Biochemist: What is the target, and where does the binder sit?

Structural biologist: It is a cyanobacterial protein containing a CdiA C-terminal tRNA nuclease domain. The site spans a strand and neighboring loops, including one that carries a phenylalanine.

Biochemist: The target sequence is: MVNNGTNQTPKQNSANCGSIDESERAFGATERAIAEFLEREGKNVKALAEKTDGGRNPDAEVDGKPTEFKSLDFGATSATVKNQINNSIRRGGQARDIIIDARTSGLIESEAERGLERAKNITRGKIDRVRIIGDRYDITFTDFQ

The starting minibinder, 64 residues long, is: QIERRAGGGSRERVFTGDDPELRRRLRRARRALANPKSPYSPEQRRQIEQNMRRAEEQLRANAQ

Modelled complex:
Amino acid sequence: MVNNGTNQTPKQNSANCGSIDESERAFGATERAIAEFLEREGKNVKALAEKTDGGRNPDAEVDGKPTEFKSLDFGATSATVKNQINNSIRRGGQARDIIIDARTSGLIESEAERGLERAKNITRGKIDRVRIIGDRYDITFTDFQ
Amino acid sequence: QIERRAGGGSRERVFTGDDPELRRRLRRARRALANPKSPYSPEQRRQIEQNMRRAEEQLRANAQ
């Protein structure tokens, strides 16, 4: 295993260089909690204004990629996870990435995983990636149908 | 393919929403946990209850 032998100059400090752009609209409080988490990872997050017809805009762009933000409440279950993914598809937001913030819900990792597996075959090719950020877990699933 | 990252969120996060909204959410959660048909494993139930206690502590602190 080659460690980074080119440590002469750190090329990026991207974990410290994330951003939140609210020039088109302000994030609500639960959305901003997600955006701040992503900003700390060095990501550039932009809140998107709503369209007037033809469907919804996604909630945000994350490094230019359209992304839906979902936040879970106390008592969320694996069914809640599946339902949130299904709602994103039904509402026509056009995002293929979803980030679910489960950090304060009490949802344990095994239940989050079960929710993703339950959603695996219902997305009709419209979802590429779902990330669930939980209390001391952070999982990403890409095997949607 | 589930990819796992180290870390995740902090257990000490401030709960969002104003106090009346947070109280409504807590009442809903208590009803869900009290439902005899609730789907929660013991581990899941404990974790939900822990987070509800933290939210209640926040509400008490705000009432000062």

How do they fit together?

Structural biologist: The binder's opening strand pairs with the target around Asp138 and Thr140, while its two helices gather around target Phe74. All the structures and changes in binding here are computed, not measured.

Biochemist: With that as the current lead, what about swapping binder glutamate 3 to aspartate, tyrosine 40 to phenylalanine and asparagine 51 to valine?

Structural biologist: Predicted affinity decreases sharply. Asp3 keeps the backbone hydrogen bond to target Thr140, and Val51 still meets target Phe74 and Thr104. Phe40, lacking a hydroxyl, loses the hydrogen bond to the target's Gly75 backbone and the contact with Thr77. Binder Gln44 also loses its bond to target Gly106. No single swap can be blamed.

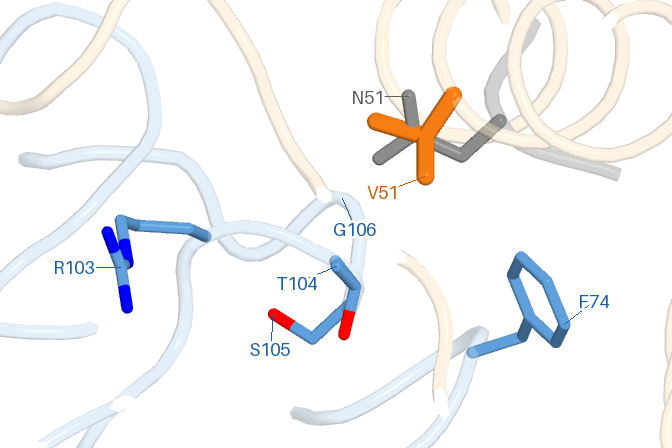
Asparagine 51 to valine near target Phe74 and Thr104, with the old side chain gray, the new one orange and target residues blue. Only one of the repeated predictions is pictured each time, with dashes for its possible hydrogen bonds; the text counts only contacts that most of the models share.

Biochemist: What about alanine 29 to arginine, in the binder's first helix?

Structural biologist: That is predicted to be deleterious. Ala29 rests against target Phe74, and arginine adds a hydrogen bond to that residue's backbone. But the binder shifts, and its Phe15 loses contact with Phe74. The long side chain may be too big for the original arrangement.

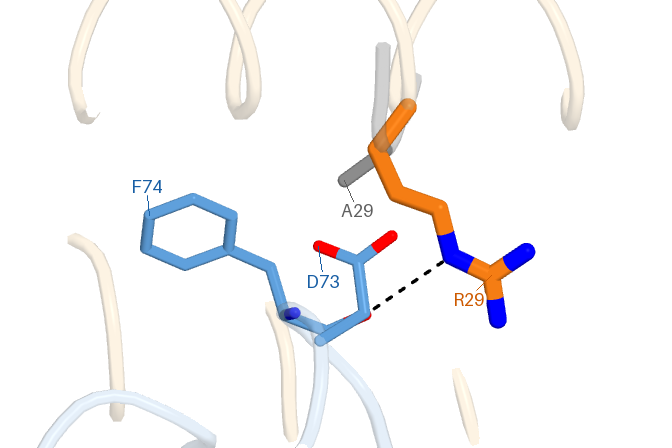
Alanine 29 to arginine beside target Asp73 and Phe74, with the old binder laid onto the new pose.

Biochemist: And arginine 25 to aspartate with glutamine 44 to alanine?

Structural biologist: A large predicted loss, with no reliable placement of the binder. In the current lead, Arg25 forms a salt bridge with target Asp73, and Gln44, in the second helix, hydrogen-bonds to the target backbone at Gly106 and Ile108. Aspartate would bring like charges together, and alanine's side chain cannot hydrogen-bond, so either could contribute.

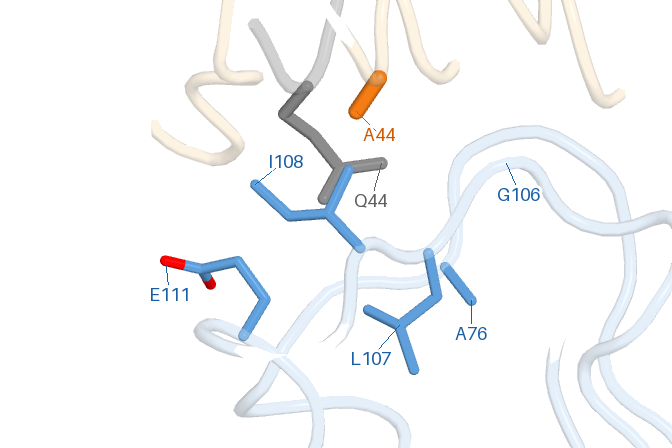
Glutamine 44 to alanine near target Gly106, Leu107 and Ile108, with the variant laid onto the earlier pose.

Biochemist: Suppose the only swap is arginine 25 to threonine.

Structural biologist: That is expected to reduce affinity greatly, and the binder's position is again uncertain. Arginine offers both a positive charge for target Asp73 and a long chain to lie against Phe74. Threonine has neither, which suggests that charge, reach or both matter here.

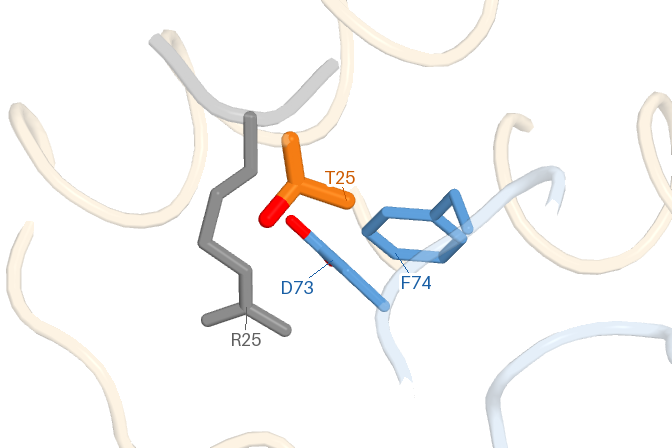
Arginine 25 to threonine near target Asp73 and Phe74, with the variant laid onto the earlier pose.

Biochemist: How about arginine 28 to histidine plus tyrosine 40 to phenylalanine?

Structural biologist: This design is expected to be a much weaker binder. Arg28 also pairs with target Asp73, and the shorter, mostly neutral histidine is probably a poor substitute. The binder's loop again gives up the hydroxyl that bonds to target Gly75. Without a trustworthy pose, the new contacts are unknown.

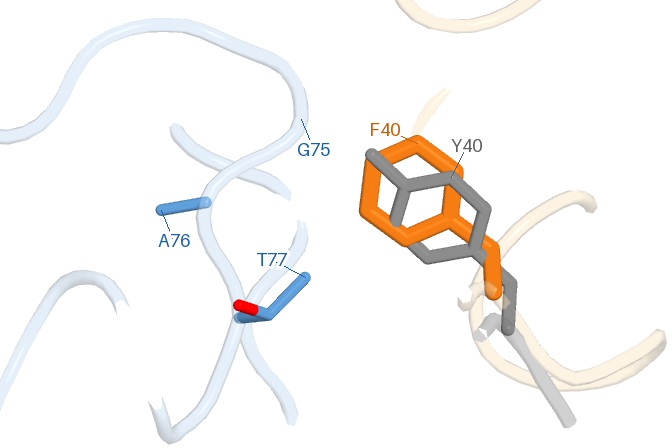
Tyrosine 40 to phenylalanine beside target Gly75, Ala76 and Thr77.

Biochemist: What happens with glutamate 3 to leucine, leucine 26 to isoleucine and glutamate 43 to tryptophan?

Structural biologist: Together they are predicted to be strongly deleterious, and no clear binding arrangement emerges. Originally, Glu3 pairs with target Thr140 through its backbone, Leu26 touches target Phe74, and Glu43 lies against target Ile108. Removed charges, altered branching or added bulk could each be responsible.

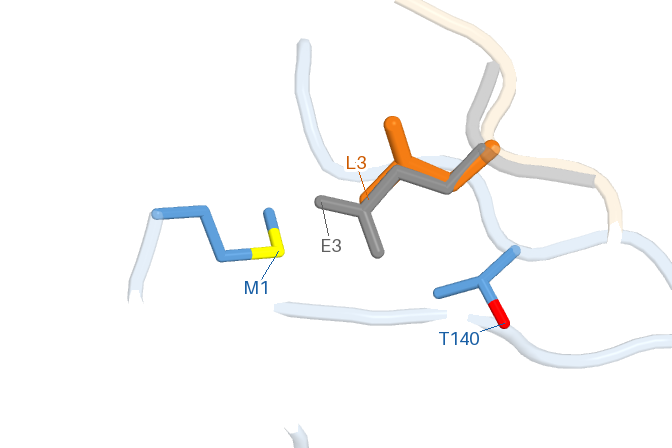
Glutamate 3 to leucine near target Met1 and Thr140.

Biochemist: And leucine 22 to glutamine with alanine 55 to valine?

Structural biologist: Predicted affinity decreases steeply, and the pose is unresolved. The original residues contact target Phe74 from different binder helices. Glutamine may be too polar beside that ring, or valine too bulky, but this design cannot separate the two.

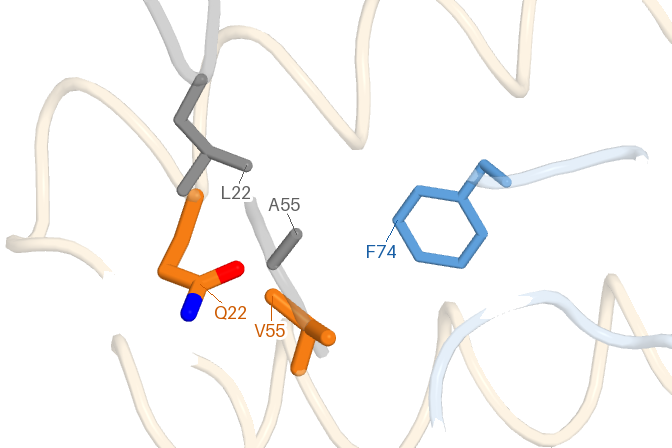
Leucine 22 to glutamine and alanine 55 to valine around target Phe74.

Biochemist: What about arginine 25 to isoleucine, tyrosine 40 to leucine and glutamine 44 to asparagine?

Structural biologist: The result is a major predicted loss, without a dependable pose. Isoleucine cannot form the salt bridge to target Asp73, leucine has no side-chain donor for target Gly75, and asparagine may fall short of the target's Gly106 and Ile108 backbone. Given the threonine design, losing Arg25 might suffice by itself.

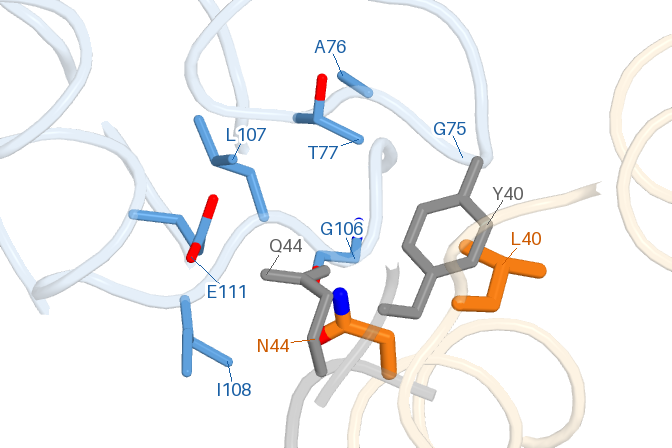
Tyrosine 40 to leucine and glutamine 44 to asparagine near target Gly75, Thr77, Gly106 and Ile108.

Biochemist: How does serine 10 to glutamate with asparagine 51 to phenylalanine fare?

Structural biologist: It is expected to reduce affinity substantially, and where the binder would sit is unclear. Ser10, in a binder loop, only grazes target Asp135, which could repel a glutamate. Asn51 lies against target Phe74 and Thr104, where a ring might be crowded. Neither explanation is tested alone.

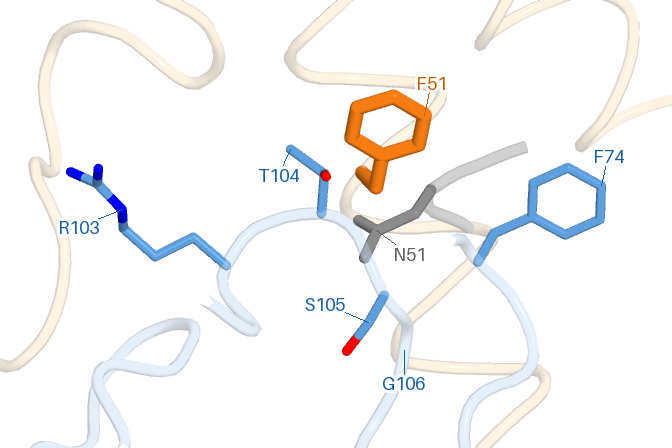
Asparagine 51 to phenylalanine near target Phe74, Thr104 and Gly106.

Biochemist: And isoleucine 48 to valine, in the second helix?

Structural biologist: That is predicted to be neutral. Both side chains sit against target Gly75 and Gly106, so the extra carbon seems dispensable. The starting design remains the current lead.

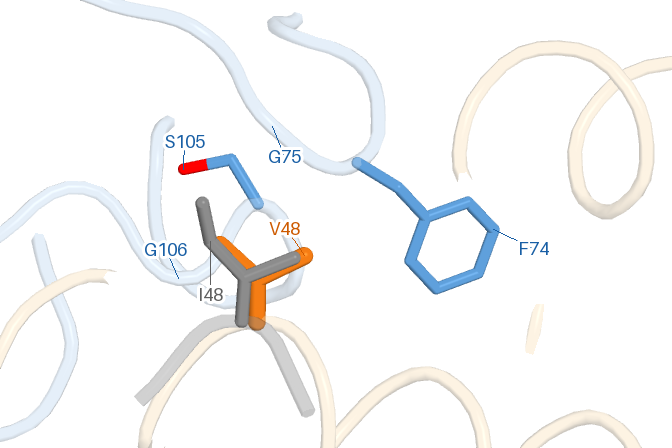
Isoleucine 48 to valine beside target Gly75 and Gly106.

Biochemist: What about glycine 8 to proline, in the loop after the binder's strand?

Structural biologist: Predicted affinity increases, and this becomes the current lead. Gly8 hardly engages the target, whereas Pro8 nestles against target Phe37, Arg103 and Ile133 and makes a backbone hydrogen bond with Arg136. Binder Gly9 loses its backbone bond to target Gly134. Proline plausibly supplies nonpolar surface while stiffening a flexible loop.

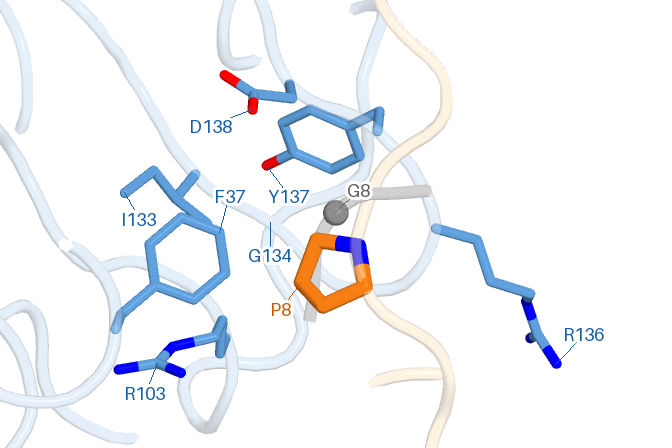
Glycine 8 to proline near target Phe37, Arg103, Ile133 and Arg136.

Biochemist: On top of that, what do alanine 6 to phenylalanine, tyrosine 40 to histidine and asparagine 51 to glutamine do?

Structural biologist: They give a predicted gain, and all three join the current lead. His40 preserves the hydrogen bond to the target's Gly75 backbone. Gln51 keeps the contacts with target Phe74 and Thr104 and, perhaps through its extra length, hydrogen-bonds to Asp135. Phe6 makes no lasting contact, and Pro8 loses its packing, so the source of the gain is uncertain.

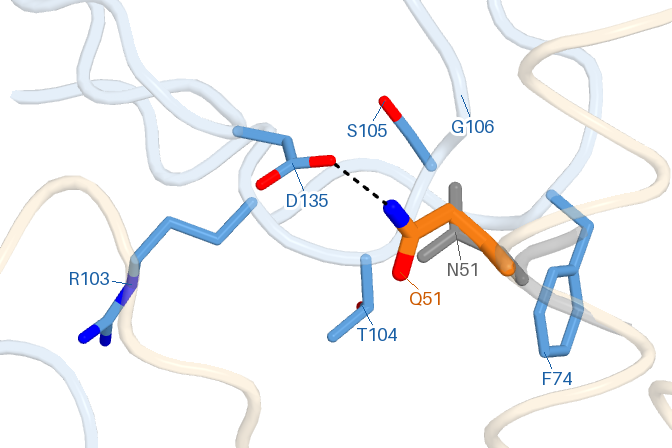
Asparagine 51 to glutamine near target Phe74, Thr104 and Asp135.

Biochemist: How about aspartate 18 to threonine, alanine 32 to glutamine and lysine 37 to aspartate?

Structural biologist: Predicted affinity is essentially unchanged, so the current lead stands. Binder positions 18 and 37 make no consistent target contact before or after, and Gln32 merely brushes target Phe74 and Gly75. These positions seem peripheral, although binder Thr16 does lose contact with target Thr30.

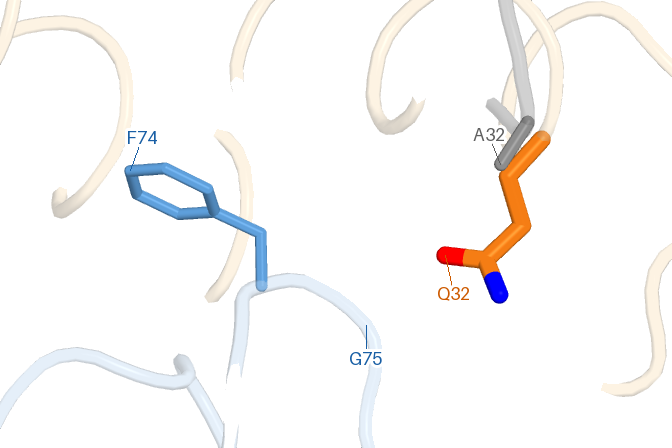
Alanine 32 to glutamine near target Phe74 and Gly75.

Biochemist: And glycine 9 to serine with phenylalanine 15 to leucine?

Structural biologist: The pair is expected to enhance affinity, and both swaps enter the current lead. Leu15 meets target Phe74 and Thr104 as phenylalanine does, so a ring appears unnecessary. Position 9 goes from skimming target Phe37 and Arg103 to skimming Asp135 and Arg136. Pro8 regains its packing, while binder Gln51 and Arg54 lose their bonds to target Asp135. A better-seated loop may be the reason, though neither swap is isolated.

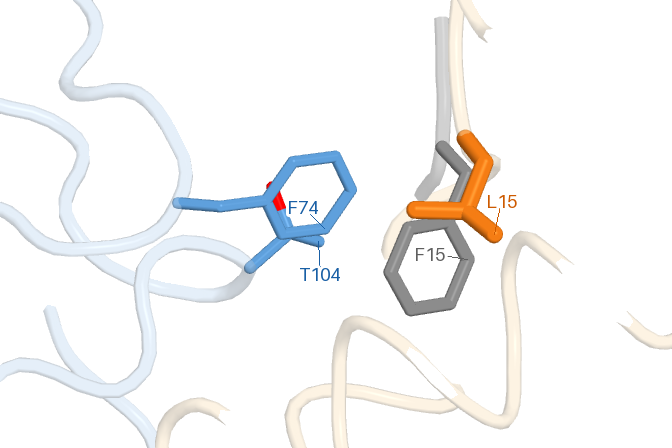
Phenylalanine 15 to leucine beside target Phe74 and Thr104.

Biochemist: What about glutamate 3 to glutamine alone?

Structural biologist: That is expected to be a far weaker binder. The backbone bond to target Thr140 survives, so the local contacts do not explain it. Pro8 loses its packing and Gln51 regains its bond to target Asp135, but similar changes accompany a predicted gain in an earlier design.

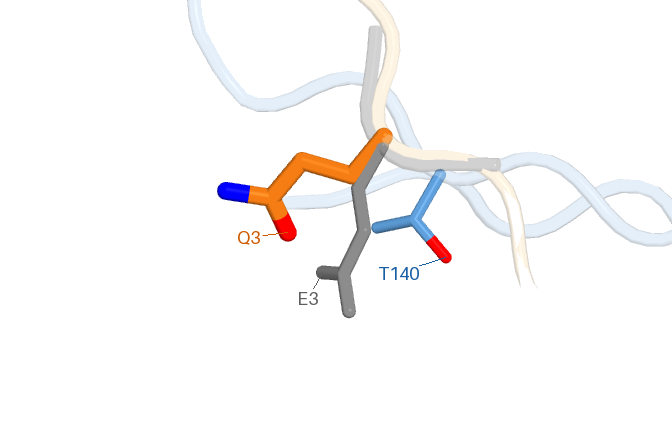
Glutamate 3 to glutamine beside target Thr140.

Biochemist: And proline 39 to glutamate?

Structural biologist: It is predicted to be deleterious. Pro39 lightly touches target Thr77, while glutamate makes no stable contact. So small a difference explains little, but proline may help shape the binder loop that carries His40.

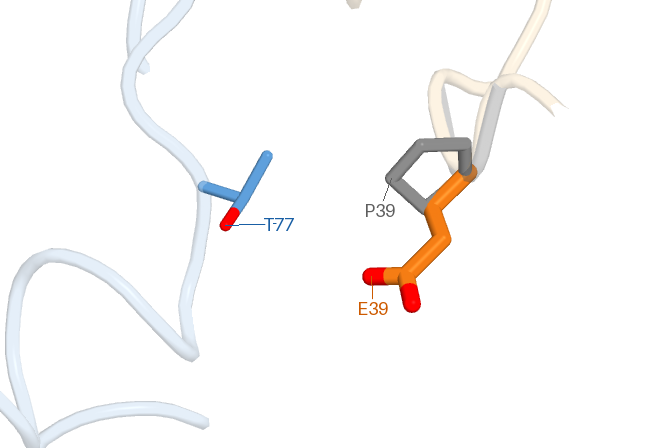
Proline 39 to glutamate near target Thr77.

Biochemist: Which design comes out best overall?

Structural biologist: The current lead, which carries Phe6, Pro8, Ser9, Leu15, His40 and Gln51. It has a confidently modelled interface and is expected to be a much stronger binder than the starting design.

Its sequence is: QIERRFGPSSRERVLTGDDPELRRRLRRARRALANPKSPHSPEQRRQIEQQMRRAEEQLRANAQ

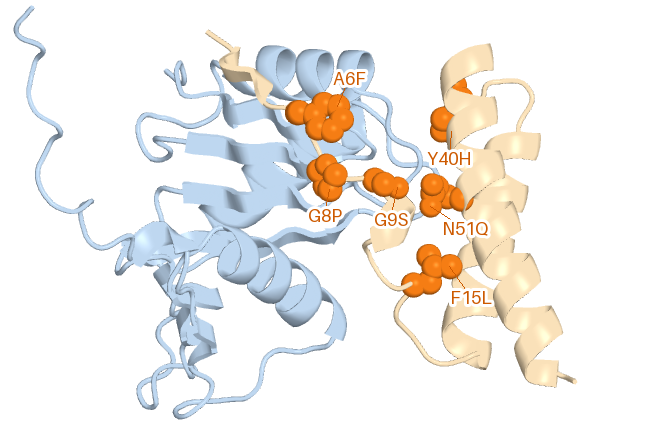
The final complex, with the target pale blue, the binder pale orange and side chains that differ from the start as orange spheres.

Biochemist: So what does this target want from a binder?

Structural biologist: The predictions favor surrounding target Phe74 with nonpolar side chains, here binder Leu15, Leu22, Ala29, Met52 and Ala55, with Arg25 reaching to target Asp73. Along the neighboring target loops, they favor hydrogen-bond donors for the backbone: histidine or tyrosine at binder position 40 and glutamine at 44. Glutamine suits position 51, and either isoleucine or valine suits 48.

On the strand, the favored design keeps Glu3, pairs its backbone with target Asp138 and Thr140, and sets binder Arg4 against target Glu109 and Glu113. Proline is favored at binder position 8, beside target Phe37 and Ile133.

The clearest things to avoid, judging by single swaps, are threonine at binder position 25, glutamine at 3, arginine at 29 and glutamate at 39. Preferences drawn from combined swaps are less certain, but the predictions also lean against removing the donors at 40 and 44.